Editing a minibinder against a Bacillota recombinase domain

The target is a resolvase/invertase-type recombinase catalytic domain-containing protein from Bacillota.

Target sequence: MDEKKRAWLYCRIDAPEDEHGRLKGQQKELADYAGQMGFEVVGVSQDTGSGLNFARSGLAEVIEAAAEGKLDVLLIVNLSRLGRDTVKTMDFIRGLDQLGIGLYSPLEGEIKLTRLEEMYGGLAAMRME

Starting binder, 63 residues: NEDEKPDGPYSSRVVLEALMGFAKFFFADGEYKGDQDVFDRVARRYLNKKDLRKFQRFIKELQ

Computed backbone of the complex, before any changes:
């Protein structure tokens, strides 16, 4: 009897007008992936974006659950679901890494911070000062 | 450390480093400002007083 990794599913779309259908599609894709990986789904949250929408209550739920120690992995469809700027998105991923939380997507598998830091951290350090 | 379980499985320093990363993302994106409720709530619950002051100062420096 092995302990299952506990997965949180996070969904986001850029447009609020069709959020129900597209968010349900993302949730189904992530739930199916969790089943394939043997993860236990312990939470689901979602956000929608617009030009004036600054609420990220779905991602805030992830932060609170993570600090409480409720999840082992976070599932997203791809990195763009977290944010538009890859370098800034790395700050969020570093936060997950501090808590020992793995980041996964169905197409890429585990998204490893060390590989992302190799690609972006070295360039940033060279441009310092 | 019998108080650690109600406040989660992490040390204050680990939570501080995680929250700093999360906050840099939330506030530095430019589209999102001022949802400090989750950060204030988590920080007050899981950080010791020294780390809480450090985090609050860090948050004020973010725009």
């Amino acid at each position: 009897m092995d302990e299952k990794k506990r997965a949180w599913l996070y969904c986001r779309i850029d447009a609020p007008e069709d959020e129900h259908g597209r968010l349900k599609g993302q949730q189904k894709e992530l739930a199916d992936y969790a089943g394939q990986m043997g993860f236990e789904v312990v939470g689901v949250s979602q956000d929608t974006g617009s030009g004036l929408n600054f609420a990220r209550s779905g991602l805030a739920e992830v932060i609170e659950a993570a600090a409480e120690g409720k999840l082992d992995v976070l599932l997203i469809v791809n990195l763009s679901r977290l944010g538009r700027d890859t370098v800034k998105t790395m700050d969020f991923i570093r936060g997950l890494d501090q808590l020992g939380i793995g980041l996964y997507s169905p197409l890429e598998g585990e998204i490893k911070l060390t590989r992302l830091e190799e690609m972006y951290g070295g360039l940033a350090a060279m441009r310092m000062e | 450390n019998e108080d650690e379980k109600p406040d989660g499985p992490y040390s204050s320093r680990v939570v501080l480093e995680a929250l700093m990363g999360f906050a840099k993302f939330f506030f530095a994106d430019g589209e999102y400002k001022g949802d400090q409720d989750v950060f204030d709530r988590v920080a007050r619950r899981y950080l010791n007083k020294k780390d809480l002051r450090k985090f609050q100062r860090f948050i004020k420096e973010l725009q």

Every structure and outcome here is a computed prediction, untested at the bench.

The first mutant, Glu17Ile/Gly21Tyr, is predicted to grip the target more firmly than the starting binder. Both edits sit in the binder's first helix. Ile17 rests on the target's Gln98, as the glutamate did, while Tyr21 reaches the target's Arg94 and Gly95. A ring can lie close over a glycine, so it plausibly covers surface that was left bare, though either edit may contribute. This mutant becomes the parent, the design that further edits build on.

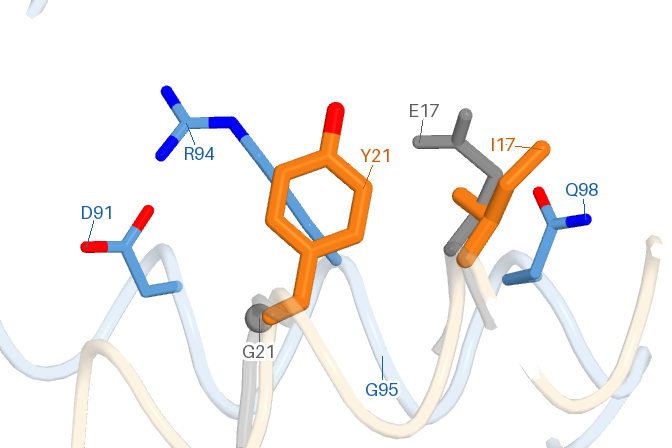
Gly21Tyr and Glu17Ile near Arg94, Gly95 and Gln98, with old side chains gray, new ones orange and target residues blue. Dashes in these pictures mark polar contacts in a single prediction; the discussion ignores those that don't recur across predictions.

Carrying Gly30Ala/Tyr32Leu, the binder is probably no different from the parent in predicted strength. Loop position 30 stays clear of the target, and Leu32 gives up the tyrosine's contact with the target's Arg56, which seems dispensable. The parent stays.

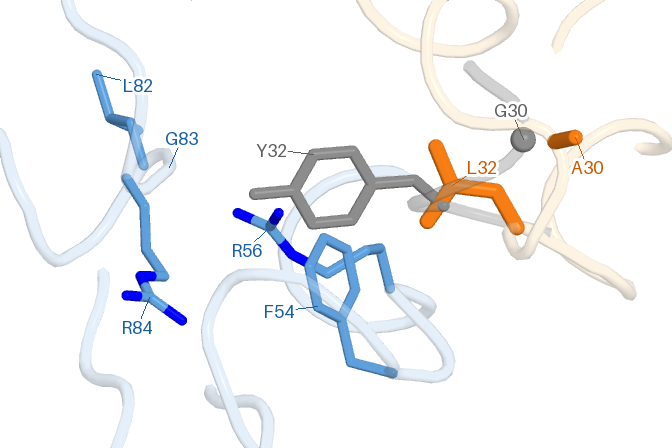
Tyr32Leu and Gly30Ala, with the target's Phe54, Arg56 and Leu82.

My guess from the modelling is that Phe22Ser/Phe26Lys greatly weakens binding. In the parent, these first-helix rings cover a greasy target patch including Leu59, Ile63, Phe92 and Leu96. The mutant has no reliable placement, but a small polar group and a charge would be poor partners for that surface.

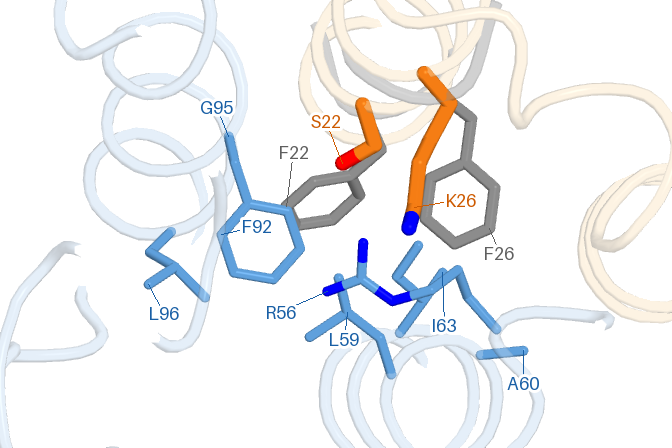
Phe22Ser and Phe26Lys laid onto the parent's pose, near the target's Leu59, Ile63 and Phe92.

Arg13Tyr/Leu19Lys yields a binder expected to hold far less firmly, again without a trustworthy pose. Arg13 only grazes the target's Gln98, and Leu19 its Ile63, so contacts explain little. Lysine might disturb the binder's own hydrophobic packing.

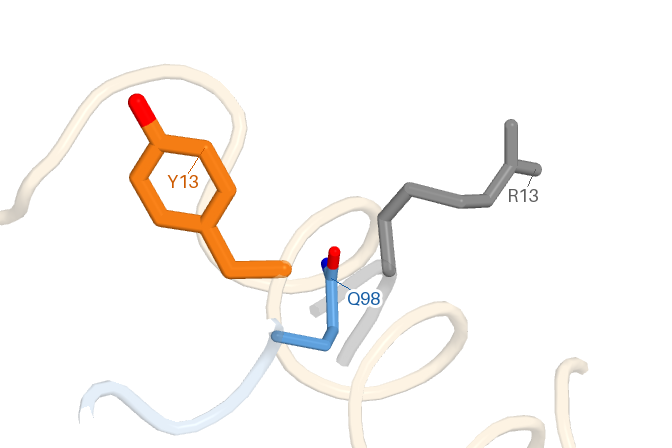
Arg13Tyr laid onto the parent's pose, beside the target's Gln98.

With Val14Thr/Asp35Asn/Gln56Glu, the design is predicted to be a stronger binder. Thr14 keeps valine's contact with the target's Gln98, and the binder's third-helix position 56 remains off the interface. Loop residue Asn35 settles against the target's Ala60, as does the binder's Phe26. Removing a charge may let the loop sit closer, although no edit is isolated. All three carry forward.

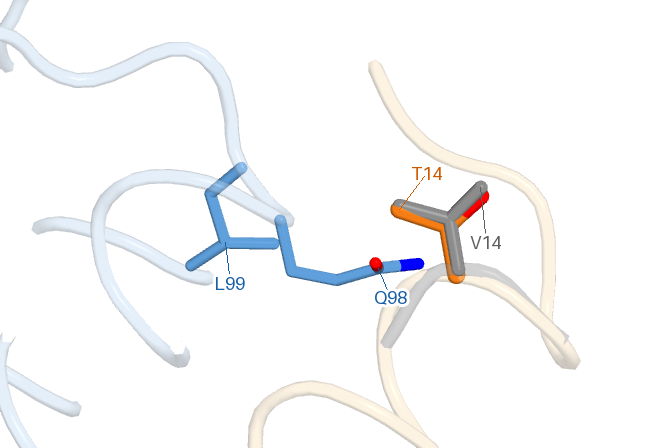
Val14Thr beside the target's Gln98 and Leu99.

Val38Glu/Arg45Gly, in the second helix, looks set to leave predicted binding unchanged. Glu38 still touches the target's Ala60 and adds its Arg56, while Gly45 forfeits salt bridges to its Glu64 and Glu68. Gain and loss may cancel, or both may be minor. Neither edit is kept.

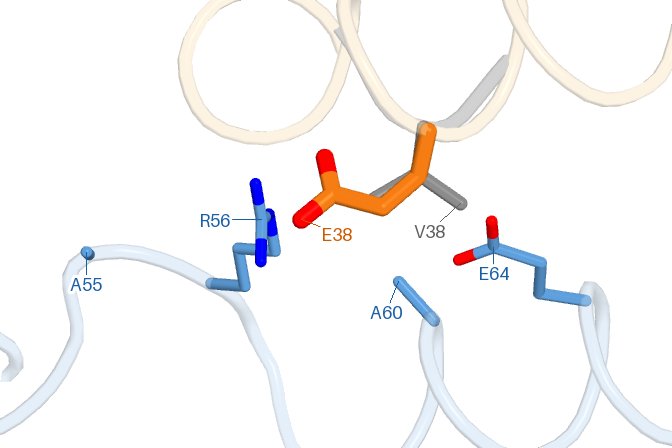
Val38Glu among the target's Ala55, Arg56, Ala60 and Glu64.

Tyr10Val/Leu19Phe/Ala28Gln gives a binder modelled to grip about as firmly as the parent. Val10 loses tyrosine's packing on the target's Ala67 and Leu99 and its hydrogen bond to the Leu99 backbone. Phe19 now meets the target's Ile63 and Ala67, and Gln28 its Lys88, perhaps compensating. The parent is unchanged.

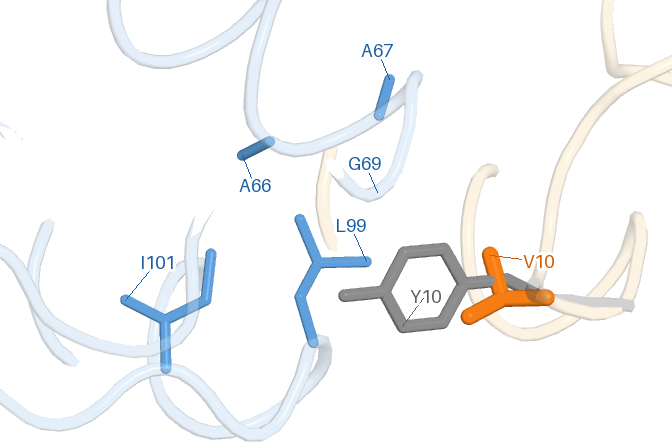
Tyr10Val near the target's Ala67 and Leu99.

Carrying Tyr21Lys/Tyr46Phe, the binder is probably the parent's equal in computed affinity, and is set aside. Lysine's long hydrocarbon stem still lies on the target's Arg94 and Gly95, suggesting that reach matters more here than a ring. Phe46 stays on the target's Ala67 and Glu68 without the hydroxyl.

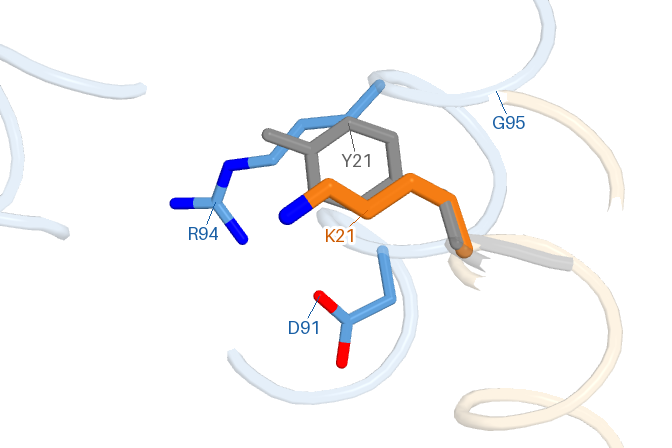
Tyr21Lys with the target's Asp91, Arg94 and Gly95.

The models suggest that Ala18Gln/Asn35Tyr weakens binding. Gln18 meets the same target residues as alanine, and Tyr35 adds a hydrogen bond to the target's Ser57. However, the binder's Phe22 loses the target's Leu99, and Phe26 loses Ala60. The added bulk may nudge these rings out of place.

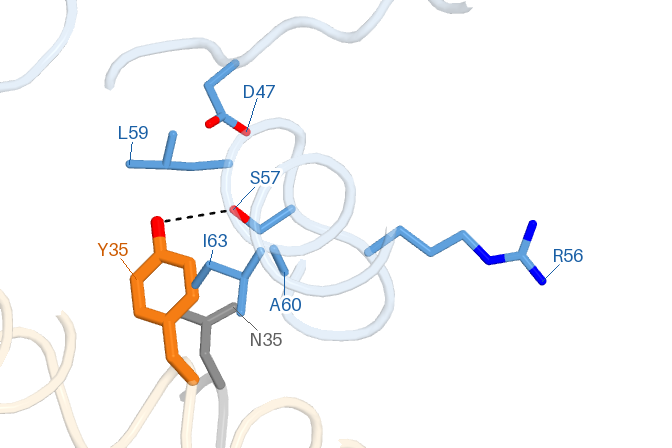
Asn35Tyr near the target's Ser57, Leu59 and Ala60.

Ala18Tyr/Arg41Asn produces a much looser predicted grip. Tyr18 reaches the target's Ala66 and hydrogen bonds to its Ile63 backbone, but Phe22 again leaves the target's Leu99, hinting at crowding. Asn41 also drops arginine's salt bridge with the target's Glu64, so the blame may be shared.

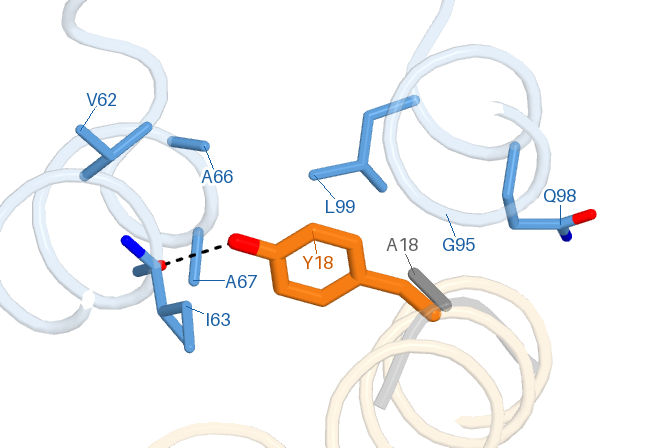
Ala18Tyr among the target's Ile63, Ala66, Gly95 and Leu99.

With Tyr10Ser/Phe25Thr/Phe39Ser, the design is expected to be a far weaker binder. Ser10 scarcely reaches the target's Leu99, Thr25 trades its Leu59 and Thr89 for Phe54 and Asp91, and Ser39 leaves its Ile63 altogether. Replacing these rings with small polar groups probably strips away too much hydrophobic cover.

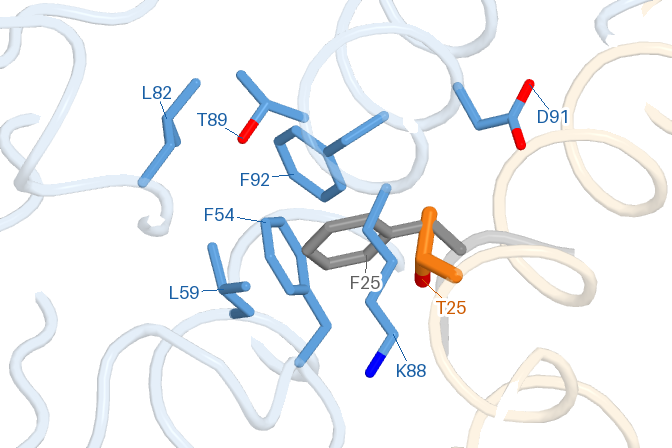
Phe25Thr with the target's Phe54, Leu59, Lys88, Thr89 and Phe92.

Going by the predictions, Val38Thr/Phe39Ser weakens binding. Thr38 stays on the target's Ala60, but Ser39 cannot reach its Ile63, and the binder's Phe26 and Asn35 both lose Ala60. The second-helix ring may support its neighbours as well as touch the target.

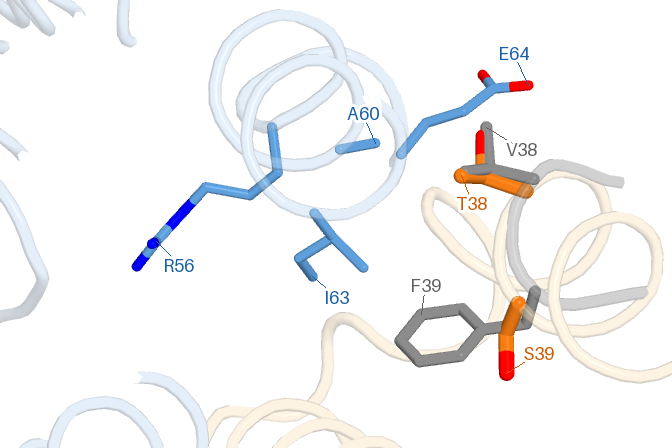
Val38Thr and Phe39Ser near the target's Ala60 and Ile63.

Thr14Met/Phe25Tyr/Phe26Ile yields a binder predicted to hold less firmly than the parent. Tyr25 keeps the ring's contacts and adds a hydrogen bond to the target's Leu82 backbone. But Met14 loosens from the target's Gln98, and the shorter Ile26 only brushes its Leu59 and Ile63. Being hydrophobic may not be enough at position 26.

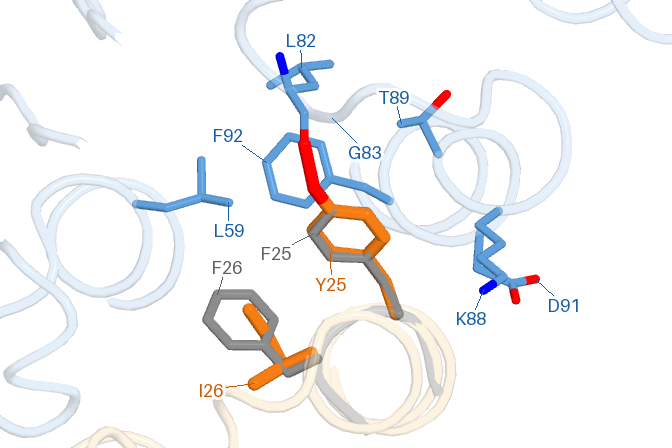
Phe25Tyr and Phe26Ile with the target's Leu59, Leu82 and Phe92.

Carrying Tyr21Phe/Phe25Trp/Phe39Asn, the binder is probably much weaker in the modelled complex. Phe21 preserves tyrosine's contacts, Trp25 exchanges the target's Lys88 for Asp91, and Asn39 hardly reaches its Ile63. The binder's Phe26 also comes off the target's Leu59 and Ala60. An oversized ring, a polar residue at 39, or both could unsettle the cluster.

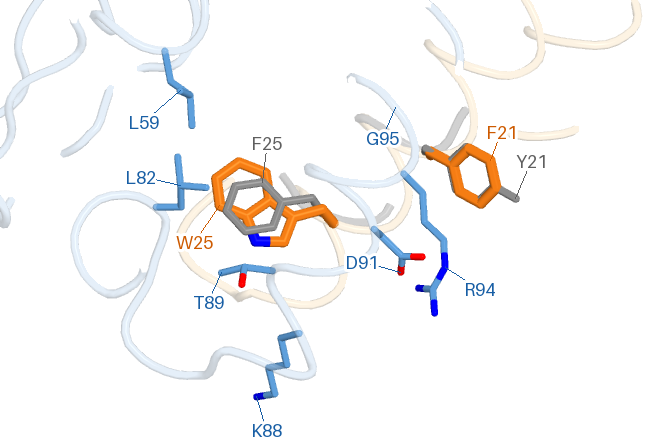
Phe25Trp and Tyr21Phe near the target's Leu59, Lys88, Asp91 and Arg94.

My reading of the predictions is that Pro6Arg/Glu31Ile strengthens binding. Position 6 makes no lasting target contact either way. Glu31 made none either, but Ile31 lies against the target's Phe54 and Arg56, and Asn35 gains a hydrogen bond to its Ala55 backbone. A branched hydrocarbon suits a ring and an arginine stem, making Ile31 the likelier contributor. This is the new parent.

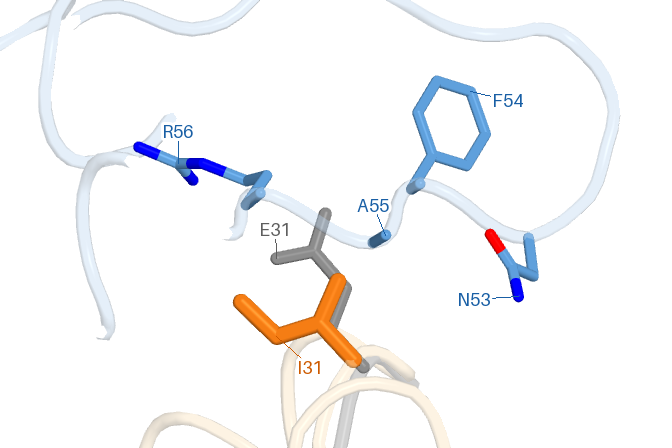
Glu31Ile beside the target's Phe54, Ala55 and Arg56.

Lys24Asn/Asn35Tyr gives a binder with a less firm computed grip. Asn24 turns a salt bridge with the target's Asp91 into a hydrogen bond. Tyr35 swaps the target's Ala55 backbone for Ser57, while the binder's Asp29 and Ile31 lose the target's Arg56. As with the earlier Tyr35, Phe26 leaves the target's Ala60, suggesting the ring displaces its surroundings.

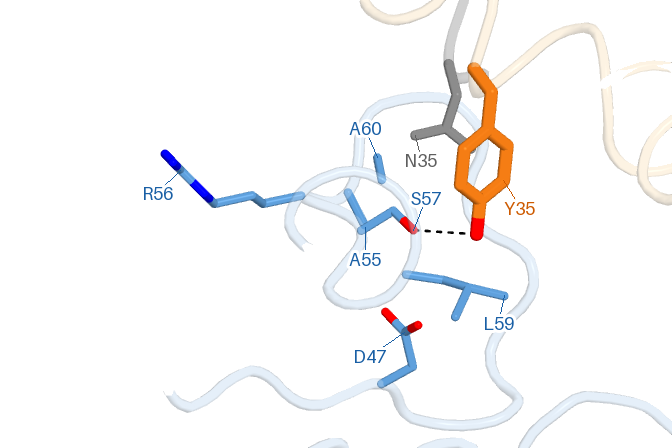
Asn35Tyr with the target's Ala55, Arg56, Ser57 and Ala60.

With Leu19Met/Tyr46Ser, the binder is expected to match the parent, which stays. Met19 makes fuller contact with the target's Ile63, while Ser46 largely withdraws from its Ala67 and Glu68. That edge may matter little, or methionine may offset the loss.

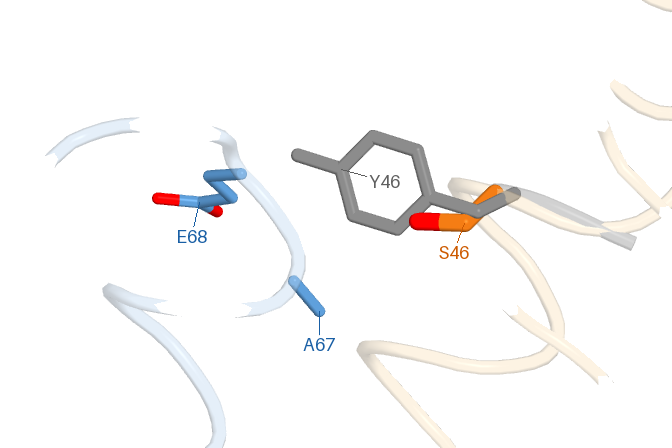
Tyr46Ser beside the target's Ala67 and Glu68.

I expect from the models that Ile17Glu/Ile31Glu/Asn35Asp weakens binding. These edits restore acidic residues from the starting binder. Glu17 still meets the target's Gln98, but Glu31 leaves its Phe54, and Asp35 loses its Ala55 and Ala60. Charged groups may prefer water to these surfaces.

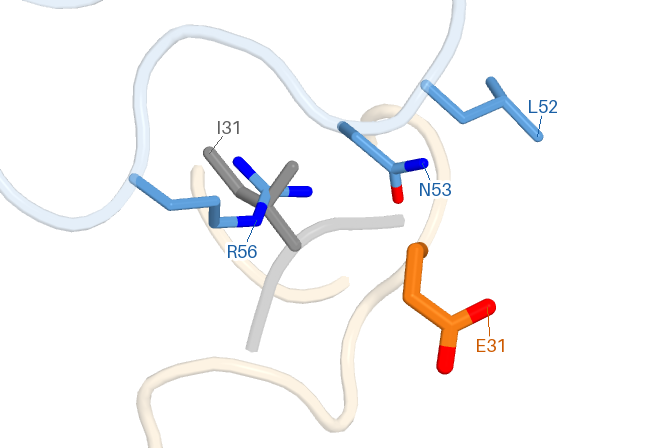
Ile31Glu near the target's Leu52, Asn53 and Arg56, with the old binder laid onto the new pose.

Thr14Ser/Phe22Leu/Val38Ala yields a binder predicted to grip less firmly. Leu22 keeps the target's Ile63, Phe92 and Gly95 but misses Leu96 and Leu99. Ser14 slips from the target's Gln98, and Ala38 shifts from its Ala60 to Glu64. Each side chain shrinks, probably leaving gaps.

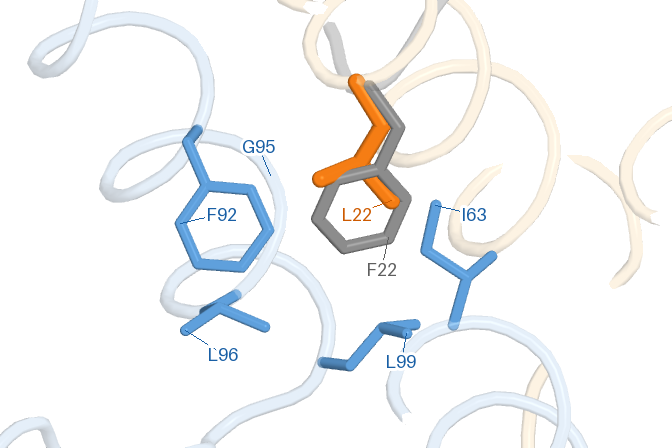
Phe22Leu among the target's Ile63, Phe92, Leu96 and Leu99.

The best design carries Pro6Arg/Val14Thr/Glu17Ile/Gly21Tyr/Glu31Ile/Asp35Asn/Gln56Glu. It is predicted to bind far better than the starting binder, with a confidently modelled interface.

Final sequence: NEDEKRDGPYSSRTVLIALMYFAKFFFADGIYKGNQDVFDRVARRYLNKKDLRKFERFIKELQ

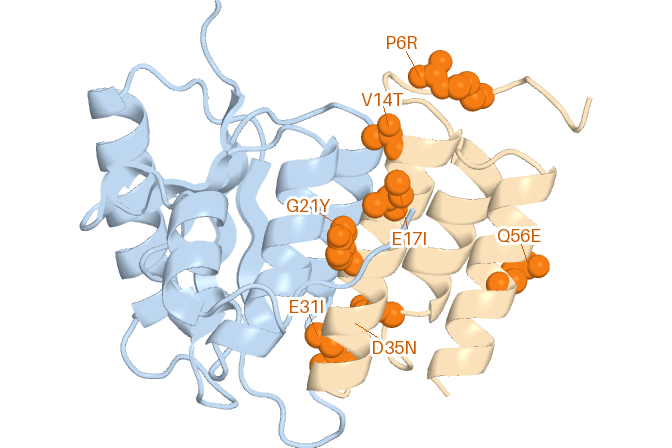
The final complex, with the target pale blue, the binder pale orange and the side chains that differ from the start as orange spheres.

Because the edits came in groups, preferences at single positions are inferences. Above all, the predictions favor phenylalanines at binder positions 22, 25, 26 and 39, covering the target's hydrophobic face around Leu59, Ile63, Phe92 and Leu96. Every mutant that altered one fared worse, even with a hydrophobic replacement.

Around that core, they favor a small alanine at 18, a long side chain at 21 over the target's Gly95, and Thr14 and Ile17 by its Gln98. In the loop, they favor hydrophobic Ile31 against the target's Phe54 and compact, neutral Asn35 by its Ala55 and Ala60. Lys24 and Arg41, paired with the target's Asp91 and Glu64, seem worth keeping, while binder positions 32, 45 and 46 look tolerant.

The predictions disfavor small polar or charged residues in the core, lysine at 19, bulk at 18 or 35, and returning acids to 17, 31 and 35 together. A new hydrogen bond does not appear to make up for unseating the phenylalanines.